# Varying a nanobody against a TfoX N-terminal domain-containing protein

The nanobody covers a surface of strands and loops on a TfoX N-terminal domain-containing protein from Actinomycetes. The strands present methionines, leucines, a tryptophan and several basic side chains. The loops add a phenylalanine, a short glycine and serine stretch, and more methionines.

Target sequence: MAYDEDLAGRVRESLGGVPDVTEKRMFGGLAFLVGGAMAVAVSGSGGLMVRCAPAVADQLVERDGVARMVMQGRELAGWVLVDPAVLHDEPGMDEYVAAGLAAARAA

Starting nanobody: EVQLVESGGGLVQPGRSLTLSCAASGFSISGMEVGWYRQAPGKQRELVAAIFVAGTYYADSVKGRFTISRDNAKNSIYLQMNSLRPEDTALYYCAALDVERFKEYWGQGTQVTVSS

The predicted pose of the binder on its target:
Amino acid sequence: MAYDEDLAGRVRESLGGVPDVTEKRMFGGLAFLVGGAMAVAVSGSGGLMVRCAPAVADQLVERDGVARMVMQGRELAGWVLVDPAVLHDEPGMDEYVAAGLAAARAA
Amino acid sequence: EVQLVESGGGLVQPGRSLTLSCAASGFSISGMEVGWYRQAPGKQRELVAAIFVAGTYYADSVKGRFTISRDNAKNSIYLQMNSLRPEDTALYYCAALDVERFKEYWGQGTQVTVSS
């Protein structure tokens, strides 16, 4: 089962040097945990799931390709979903990974 | 008591259909990712179908033949399996993922055997 291995590699590179990073496969996706808390995940259906403080999420969803996570009509507070199409350019990947990292450390 | 319980497996002839059901108790599947895995004898467990945040997934081997669905009001997950083939013979597991809490739930499995 394939998640986007290139996207996962880019996330892994962005987390280079961060202590206590672990990876866990789930439903064809790949989650990146920091200190045991999920910071970001490459979704099995595509896209990057990013844990966010609410104020950060409010800012991020104003960007093209970023939406609040909605699951079966319910918003998953504290998470955004980033379309991989917008992750090719700066400040893209590193900023989203940093947001997820900060939120996981605060968790 | 927290559990997922599969039902609907059995012995069927090739070309027939089966519907698998999975009832959750002790927790709600609403807002969770859900899916069906299978494990054939001597093989690794594989994801067959799933309802993710952003869409629905099917393994290539079952596309066009299997359909996953869910009924949150009944706290249940379904797999409609049409045009069954001998290679679909496996133990089928229901699973749910609470993404927010990173918590997985698994059933014990229901056997599907497709044979003449």

All structures and binding effects here are computed predictions, with no experimental measurements behind them. Residues are numbered sequentially along each chain, rather than by an antibody scheme. Each step mutates the current lead, the best design so far, in one or more of its binding loops (CDR1, CDR2 and CDR3).

## Step 1: F52D

Binder F52, in CDR2, rests against target F27, G44 and S45. My guess from the modelling is that F52D strengthens binding, and it is carried forward into the current lead.

The aspartate hydrogen-bonds to the side chains of target S43 and S45 and the backbone of G44 and S45. Binder A50, V53 and A54 gain contacts with target F27, M49 and S45, respectively. A small carboxylate probably suits this stretch of hydroxyls and backbone amides better than an aromatic ring does.

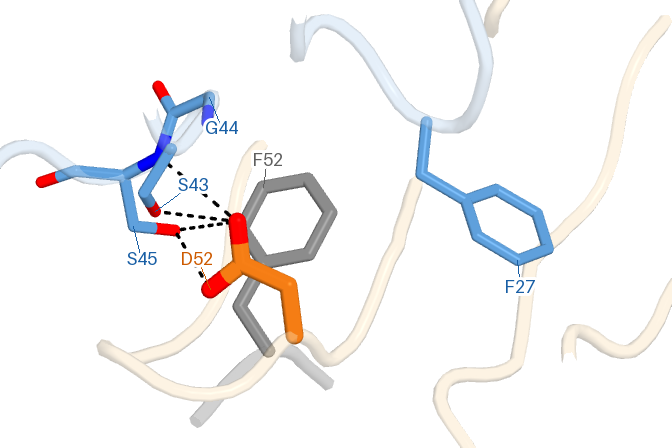
F52D beside target F27, S43, G44 and S45, with the old side chain gray, the new one orange and target residues blue. Dashes in these pictures mark polar contacts in a single prediction; only those that persist from model to model count as bonds in the text.

## Step 2: E104D

E104D shortens a CDR3 glutamate that lies against target M26. The predicted consequence is preserved binding, so the current lead stays.

D104 still touches target M26 and forms a salt bridge with K24, while binder L47 and F102 reach target M1 and M38, respectively. Surface salt bridges often barely repay the cost of shedding water, which may be the case here.

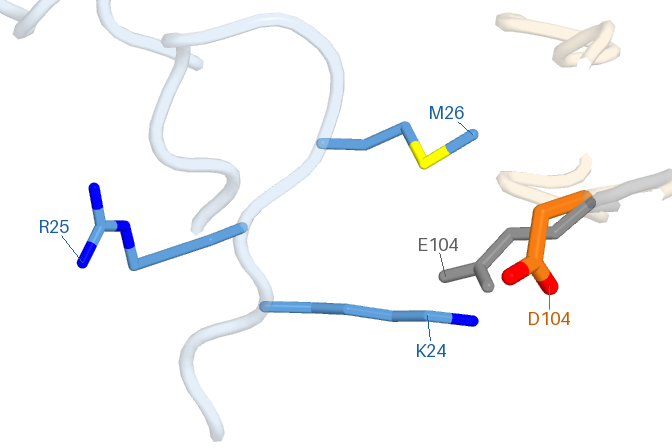
E104D with target K24, R25 and M26.

## Step 3: I51V and G55R

Both mutations fall in CDR2, where I51 grazes target Q72 and the backbone of G55 hydrogen-bonds to target S45. With I51V and G55R in place, predicted binding is far weaker than for the current lead, and neither is kept.

The variant cannot be placed reliably on the target, so its contacts are unknown. Replacing a flexible glycine with arginine could distort the loop, but the effects of the two mutations cannot be separated.

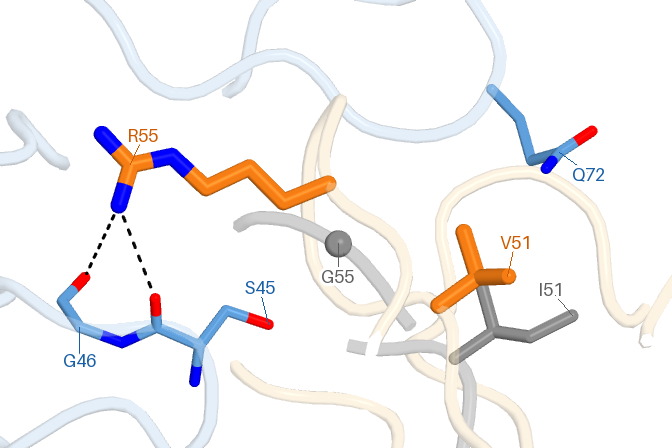
G55R and I51V with target S45, G46 and Q72.

## Step 4: M32D and G55P

M32D puts a charge at a CDR1 position that lightly touches target M71, and G55P replaces the glycine bonded to target S45. Going by the predictions, my guess is that the pair greatly weakens binding. The current lead is unchanged.

Again the modelled complex is too uncertain to read. Aspartate may disturb the packing of CDR1, proline may constrain CDR2, or both may happen.

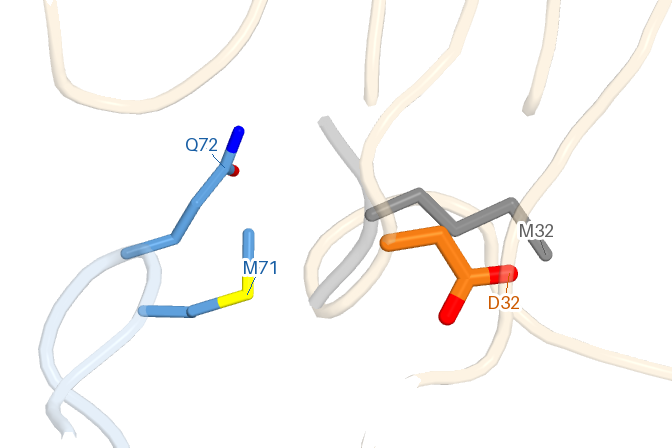
M32D with target M71 and Q72.

## Step 5: V53L and E100T

V53 in CDR2 nestles among target M49, M69 and M71, while E100 in CDR3 leans on target W79. The computed consequence of V53L with E100T is weakened binding, and both are set aside.

L53 keeps the methionine contacts and reaches target L76, but binder A54 loses its packing against target S45. T100 only brushes target R51 and W79. The larger leucine may displace CDR2, or the threonine may be too short to cover the tryptophan.

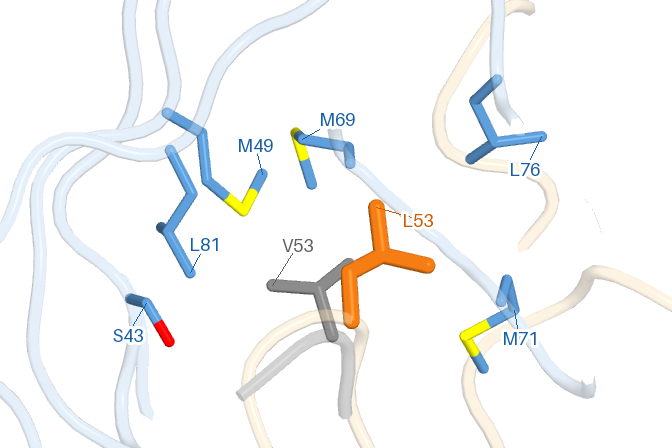
V53L with target S43, M49, M69, M71, L76 and L81.

## Step 6: A95V

Binder A95, at the base of CDR3, touches target F27. With A95V in place, binding is expected to be about the same as for the current lead, which keeps its alanine.

Valine meets the same ring, and binder F102 gains target M38. However, binder D52 loses its bonds to target S43 and the S45 backbone, and binder E100 leaves target W79. The extra bulk seems tolerated without adding anything overall.

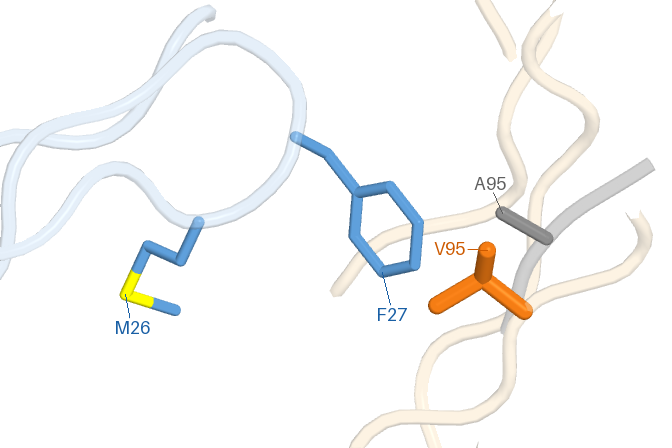
A95V with target M26 and F27.

## Step 7: E33V and V34M

In CDR1, E33 lies against target F27 and M71, and V34 makes only glancing contact with F27. My guess, based on the computation, is that E33V with V34M weakens binding. The pair is dropped.

No dependable structure emerges, so contacts cannot explain the result. Valine may be too short at position 33, or methionine may crowd position 34, which usually faces into the nanobody's core.

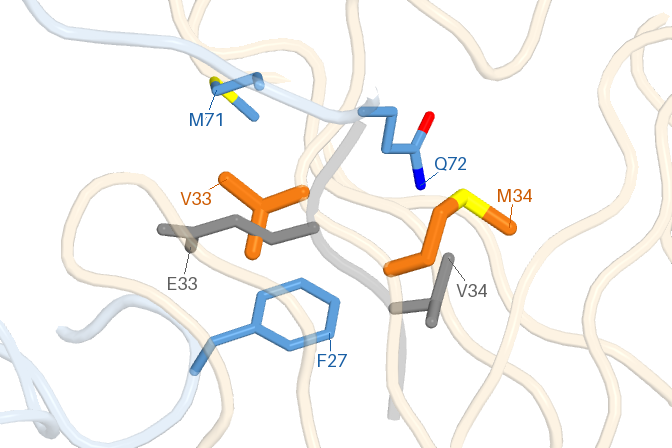
E33V and V34M with target F27, M71 and Q72.

## Step 8: A54G

A54G removes a CDR2 methyl group that rests on target S45. The modelled consequence is preserved binding, and the current lead stands.

Glycine only skims target S43 and S45. The bond from binder D52 to target S43 disappears, as does the contact of binder E100 with target W79. Both also vanish in step 6, which suggests that neither is essential.

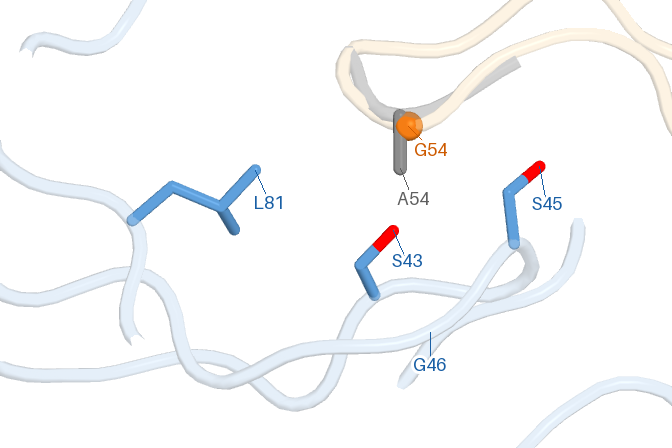
A54G with target S43, S45, G46 and L81.

## Step 9: G55P

This step changes only binder G55, whose backbone bonds to target S45. With G55P in place, computed binding is weaker than for the current lead, so glycine stays.

Proline, which has no amide hydrogen to donate, hardly touches target S45. Binder D52 also loses its bonds to target S43 and S45, although binder E104 gains a salt bridge with target K24. Proline probably upsets the polar network around CDR2. The larger drop in step 4 suggests that M32D adds a cost of its own.

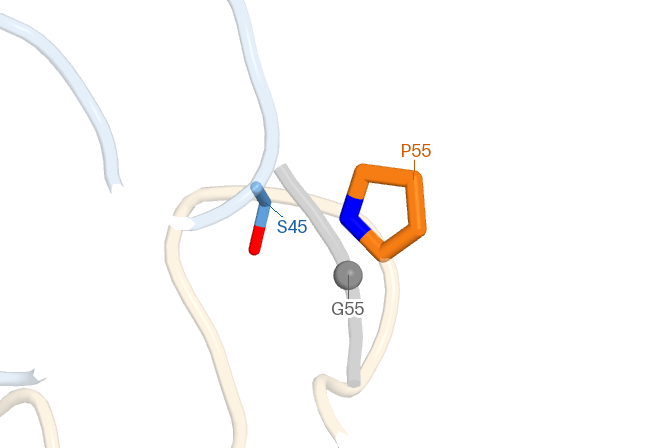
G55P with target S45.

## Step 10: S30Y

Binder S30, in CDR1, sits just within reach of target Q72 and R74. My guess from the predictions is that S30Y leaves binding unchanged, and it is not adopted.

Y30 lies against target R74 and makes a backbone hydrogen bond with it. Binder F102 picks up target M38, while binder E100 loses target W79. Contact with a flexible arginine at the edge of the site may be worth little.

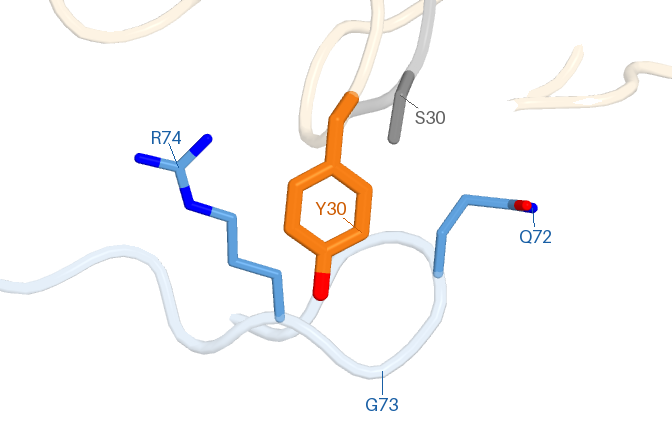
S30Y with target Q72, G73 and R74.

## Step 11: L97V

L97 in CDR3 presses against target M26 and F27. The predicted consequence of L97V is weakened binding, so leucine is retained.

Valine touches the same residues, so no lost partner accounts for the drop. Being shorter and branched nearer the backbone, it probably fills this hydrophobic space less snugly.

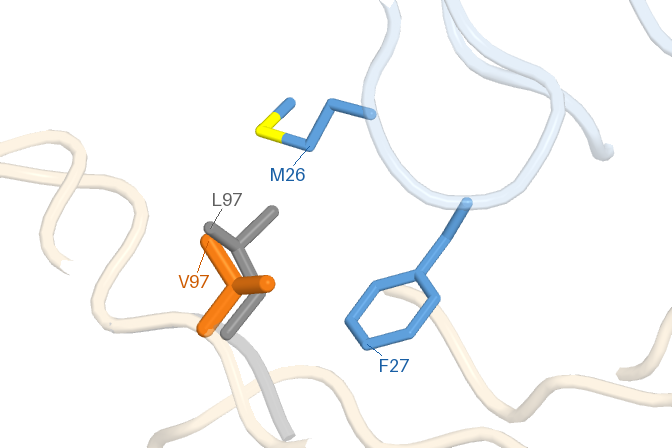
L97V with target M26 and F27.

## Step 12: Y57N and E100N

Y57 in CDR2 contacts target A2, and E100 in CDR3 contacts target W79. With Y57N and E100N in place, predicted binding is stronger than for the current lead. Both are carried forward alongside F52D.

N57 rests on target M1. N100 hydrogen-bonds to target W79 and, through its backbone, to target R51. Binder V99 and F102 gain contacts with target W79 and M38, respectively. The new bonds at position 100 are a plausible cause, but neither mutation is tested alone, so the credit belongs to the pair.

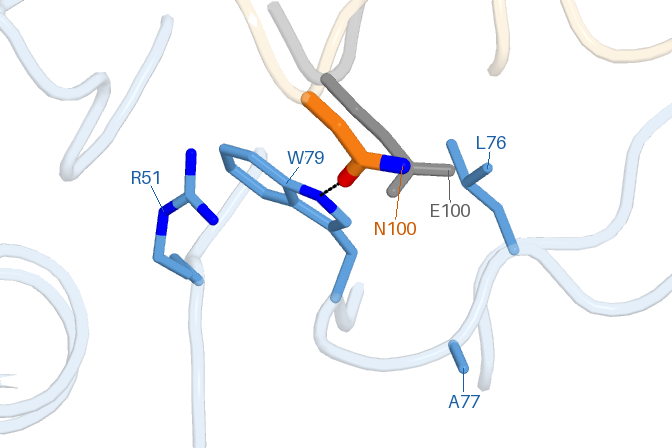
E100N with target R51, L76, A77 and W79.

## Step 13: E33I

E33I replaces the CDR1 glutamate that lies against target F27 and M71. From the modelling, my guess is that it greatly strengthens binding, and it joins the current lead.

Isoleucine has the same partners. Binder V53 now reaches target L81, and binder D52 regains the bond to the target G44 backbone seen in step 1. The likely benefit is that a well-fitting hydrocarbon replaces a charge between nonpolar side chains. Valine also removes that charge in step 7, but it is shorter and comes with V34M, either of which could explain the difference.

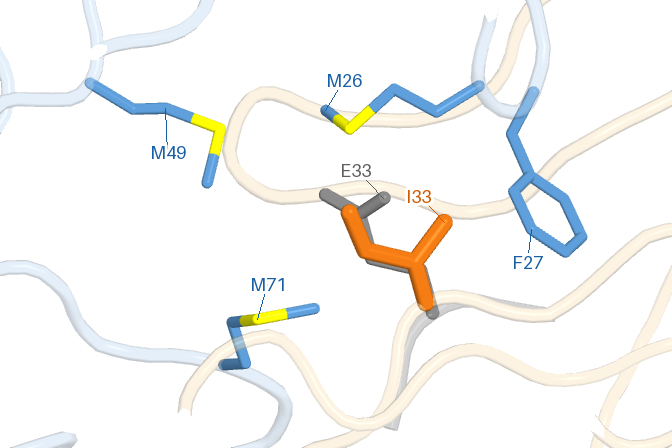
E33I with target M26, F27, M49 and M71.

## Step 14: A54G

In the current lead, binder A54 both touches target S45 and bonds to it through the backbone. The expected consequence of A54G in this setting is preserved binding, and alanine remains.

Glycine keeps the hydrogen bond but gives up the packing, and binder G55 loses its own bond to target S45. As in step 8, the methyl group appears to matter little.

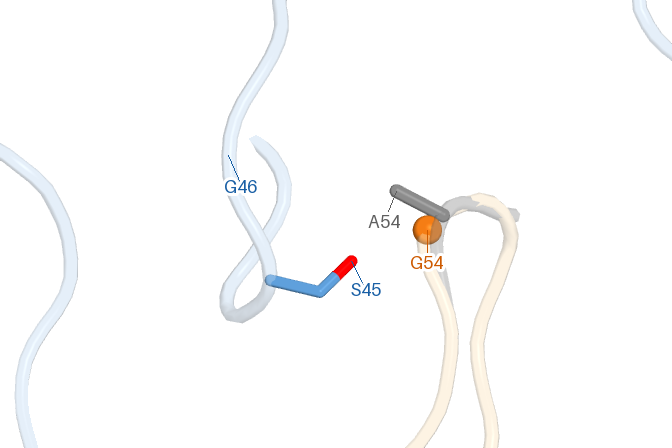
A54G with target S45 and G46.

## Step 15: M32L and N100M

M32 in CDR1 grazes target M71 and Q72, while N100 in CDR3 hydrogen-bonds to target R51 and W79. With M32L and N100M in place, modelled binding is far weaker than for the current lead. Neither is kept.

L32 makes the same faint contacts as before. M100 lies against target W79, but the hydrogen bonds are gone. Their loss is the most visible explanation, although an effect of leucine on the shape of CDR1 cannot be excluded.

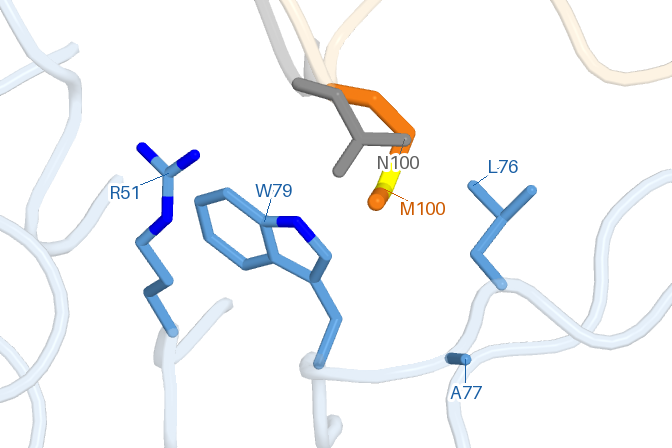
N100M with target R51, L76, A77 and W79.

## Step 16: G35Y

Binder G35, at the end of CDR1, makes marginal contact with target F27. My guess, following the computation, is that G35Y sharply weakens binding. The current lead keeps glycine.

Tyrosine meets target F27, binder N57 bonds to target S45, and binder V99 reaches target L76. Yet binder A50 loses target F27, D52 loses its bond to the target G44 backbone, and G55 loses its bond to target S45. The new ring probably takes up room that the target's phenylalanine needs, shifting CDR2 out of position.

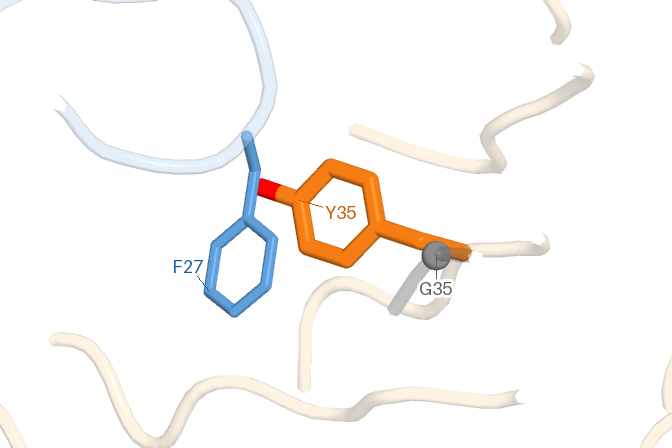
G35Y with target F27.

## Step 17: I33Y

I33Y puts an aromatic ring where the CDR1 isoleucine contacts target F27 and M71. The predicted consequence is greatly weakened binding, so isoleucine stays.

Tyrosine keeps those partners and adds target M26 and M49. Meanwhile binder V53 loses target L81, and the bonds from binder D52 to the target G44 backbone and from binder G55 to target S45 disappear. As in step 16, a bulky residue seems to gain local contact at the expense of CDR2.

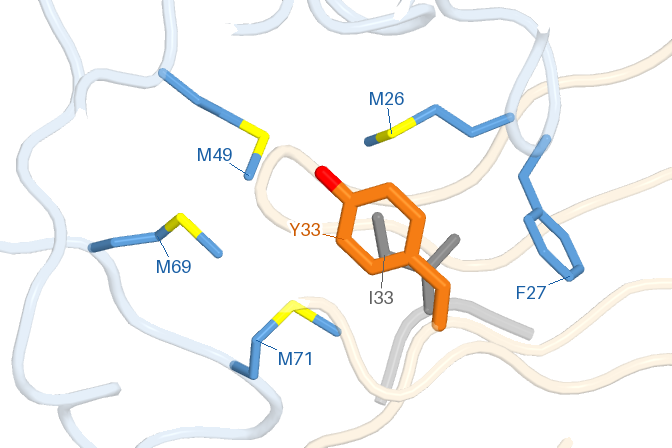
I33Y with target M26, F27, M49, M69 and M71.

## The final lead: E33I, F52D, Y57N and E100N

The best design overall is the one from step 13. It is predicted to bind far more strongly than the starting nanobody, and its interface is modelled with confidence.

Final nanobody: EVQLVESGGGLVQPGRSLTLSCAASGFSISGMIVGWYRQAPGKQRELVAAIDVAGTNYADSVKGRFTISRDNAKNSIYLQMNSLRPEDTALYYCAALDVNRFKEYWGQGTQVTVSS

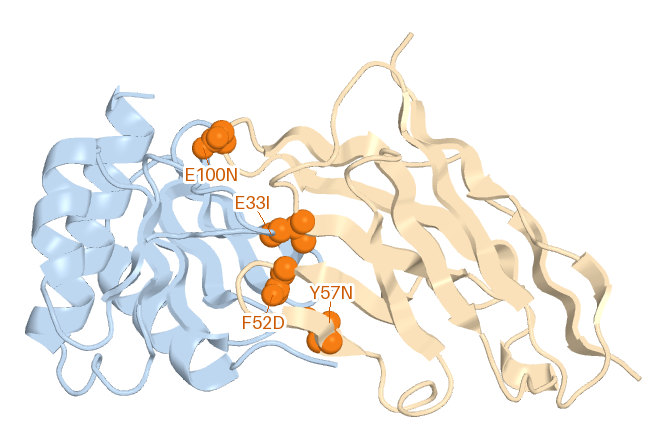
The whole final complex, with the target pale blue, the binder pale orange and the side chains that differ from the start as orange spheres.

## What this target wants from a binder

The predictions favor a close-fitting, largely nonpolar pocket for target F27, built from binder I33, Y37, L47, A50, A95 and L97, with Y37 also bonding to that residue's backbone. Size matters here: isoleucine outranks glutamate and tyrosine at 33, leucine outranks valine at 97, and glycine far outranks tyrosine at 35.

Opposite target S43, G44 and S45, they favor hydrogen bonding, with aspartate at binder position 52 and glycine at 55. Asparagines at binder positions 57 and 100 are favored as a pair, the latter bonding to target R51 and W79. Hydrophobic binder residues V53, V99 and F102 cover the surrounding methionine-rich surface.

The predictions argue against bulky rings at 33 or 35, proline at 55, and the tested combinations that alter binder M32. They show no clear reward for an added salt bridge at 104 or extra contact at 30. A mutation is therefore best judged by how its size and polarity suit the site, and by what it does to its neighbours' contacts.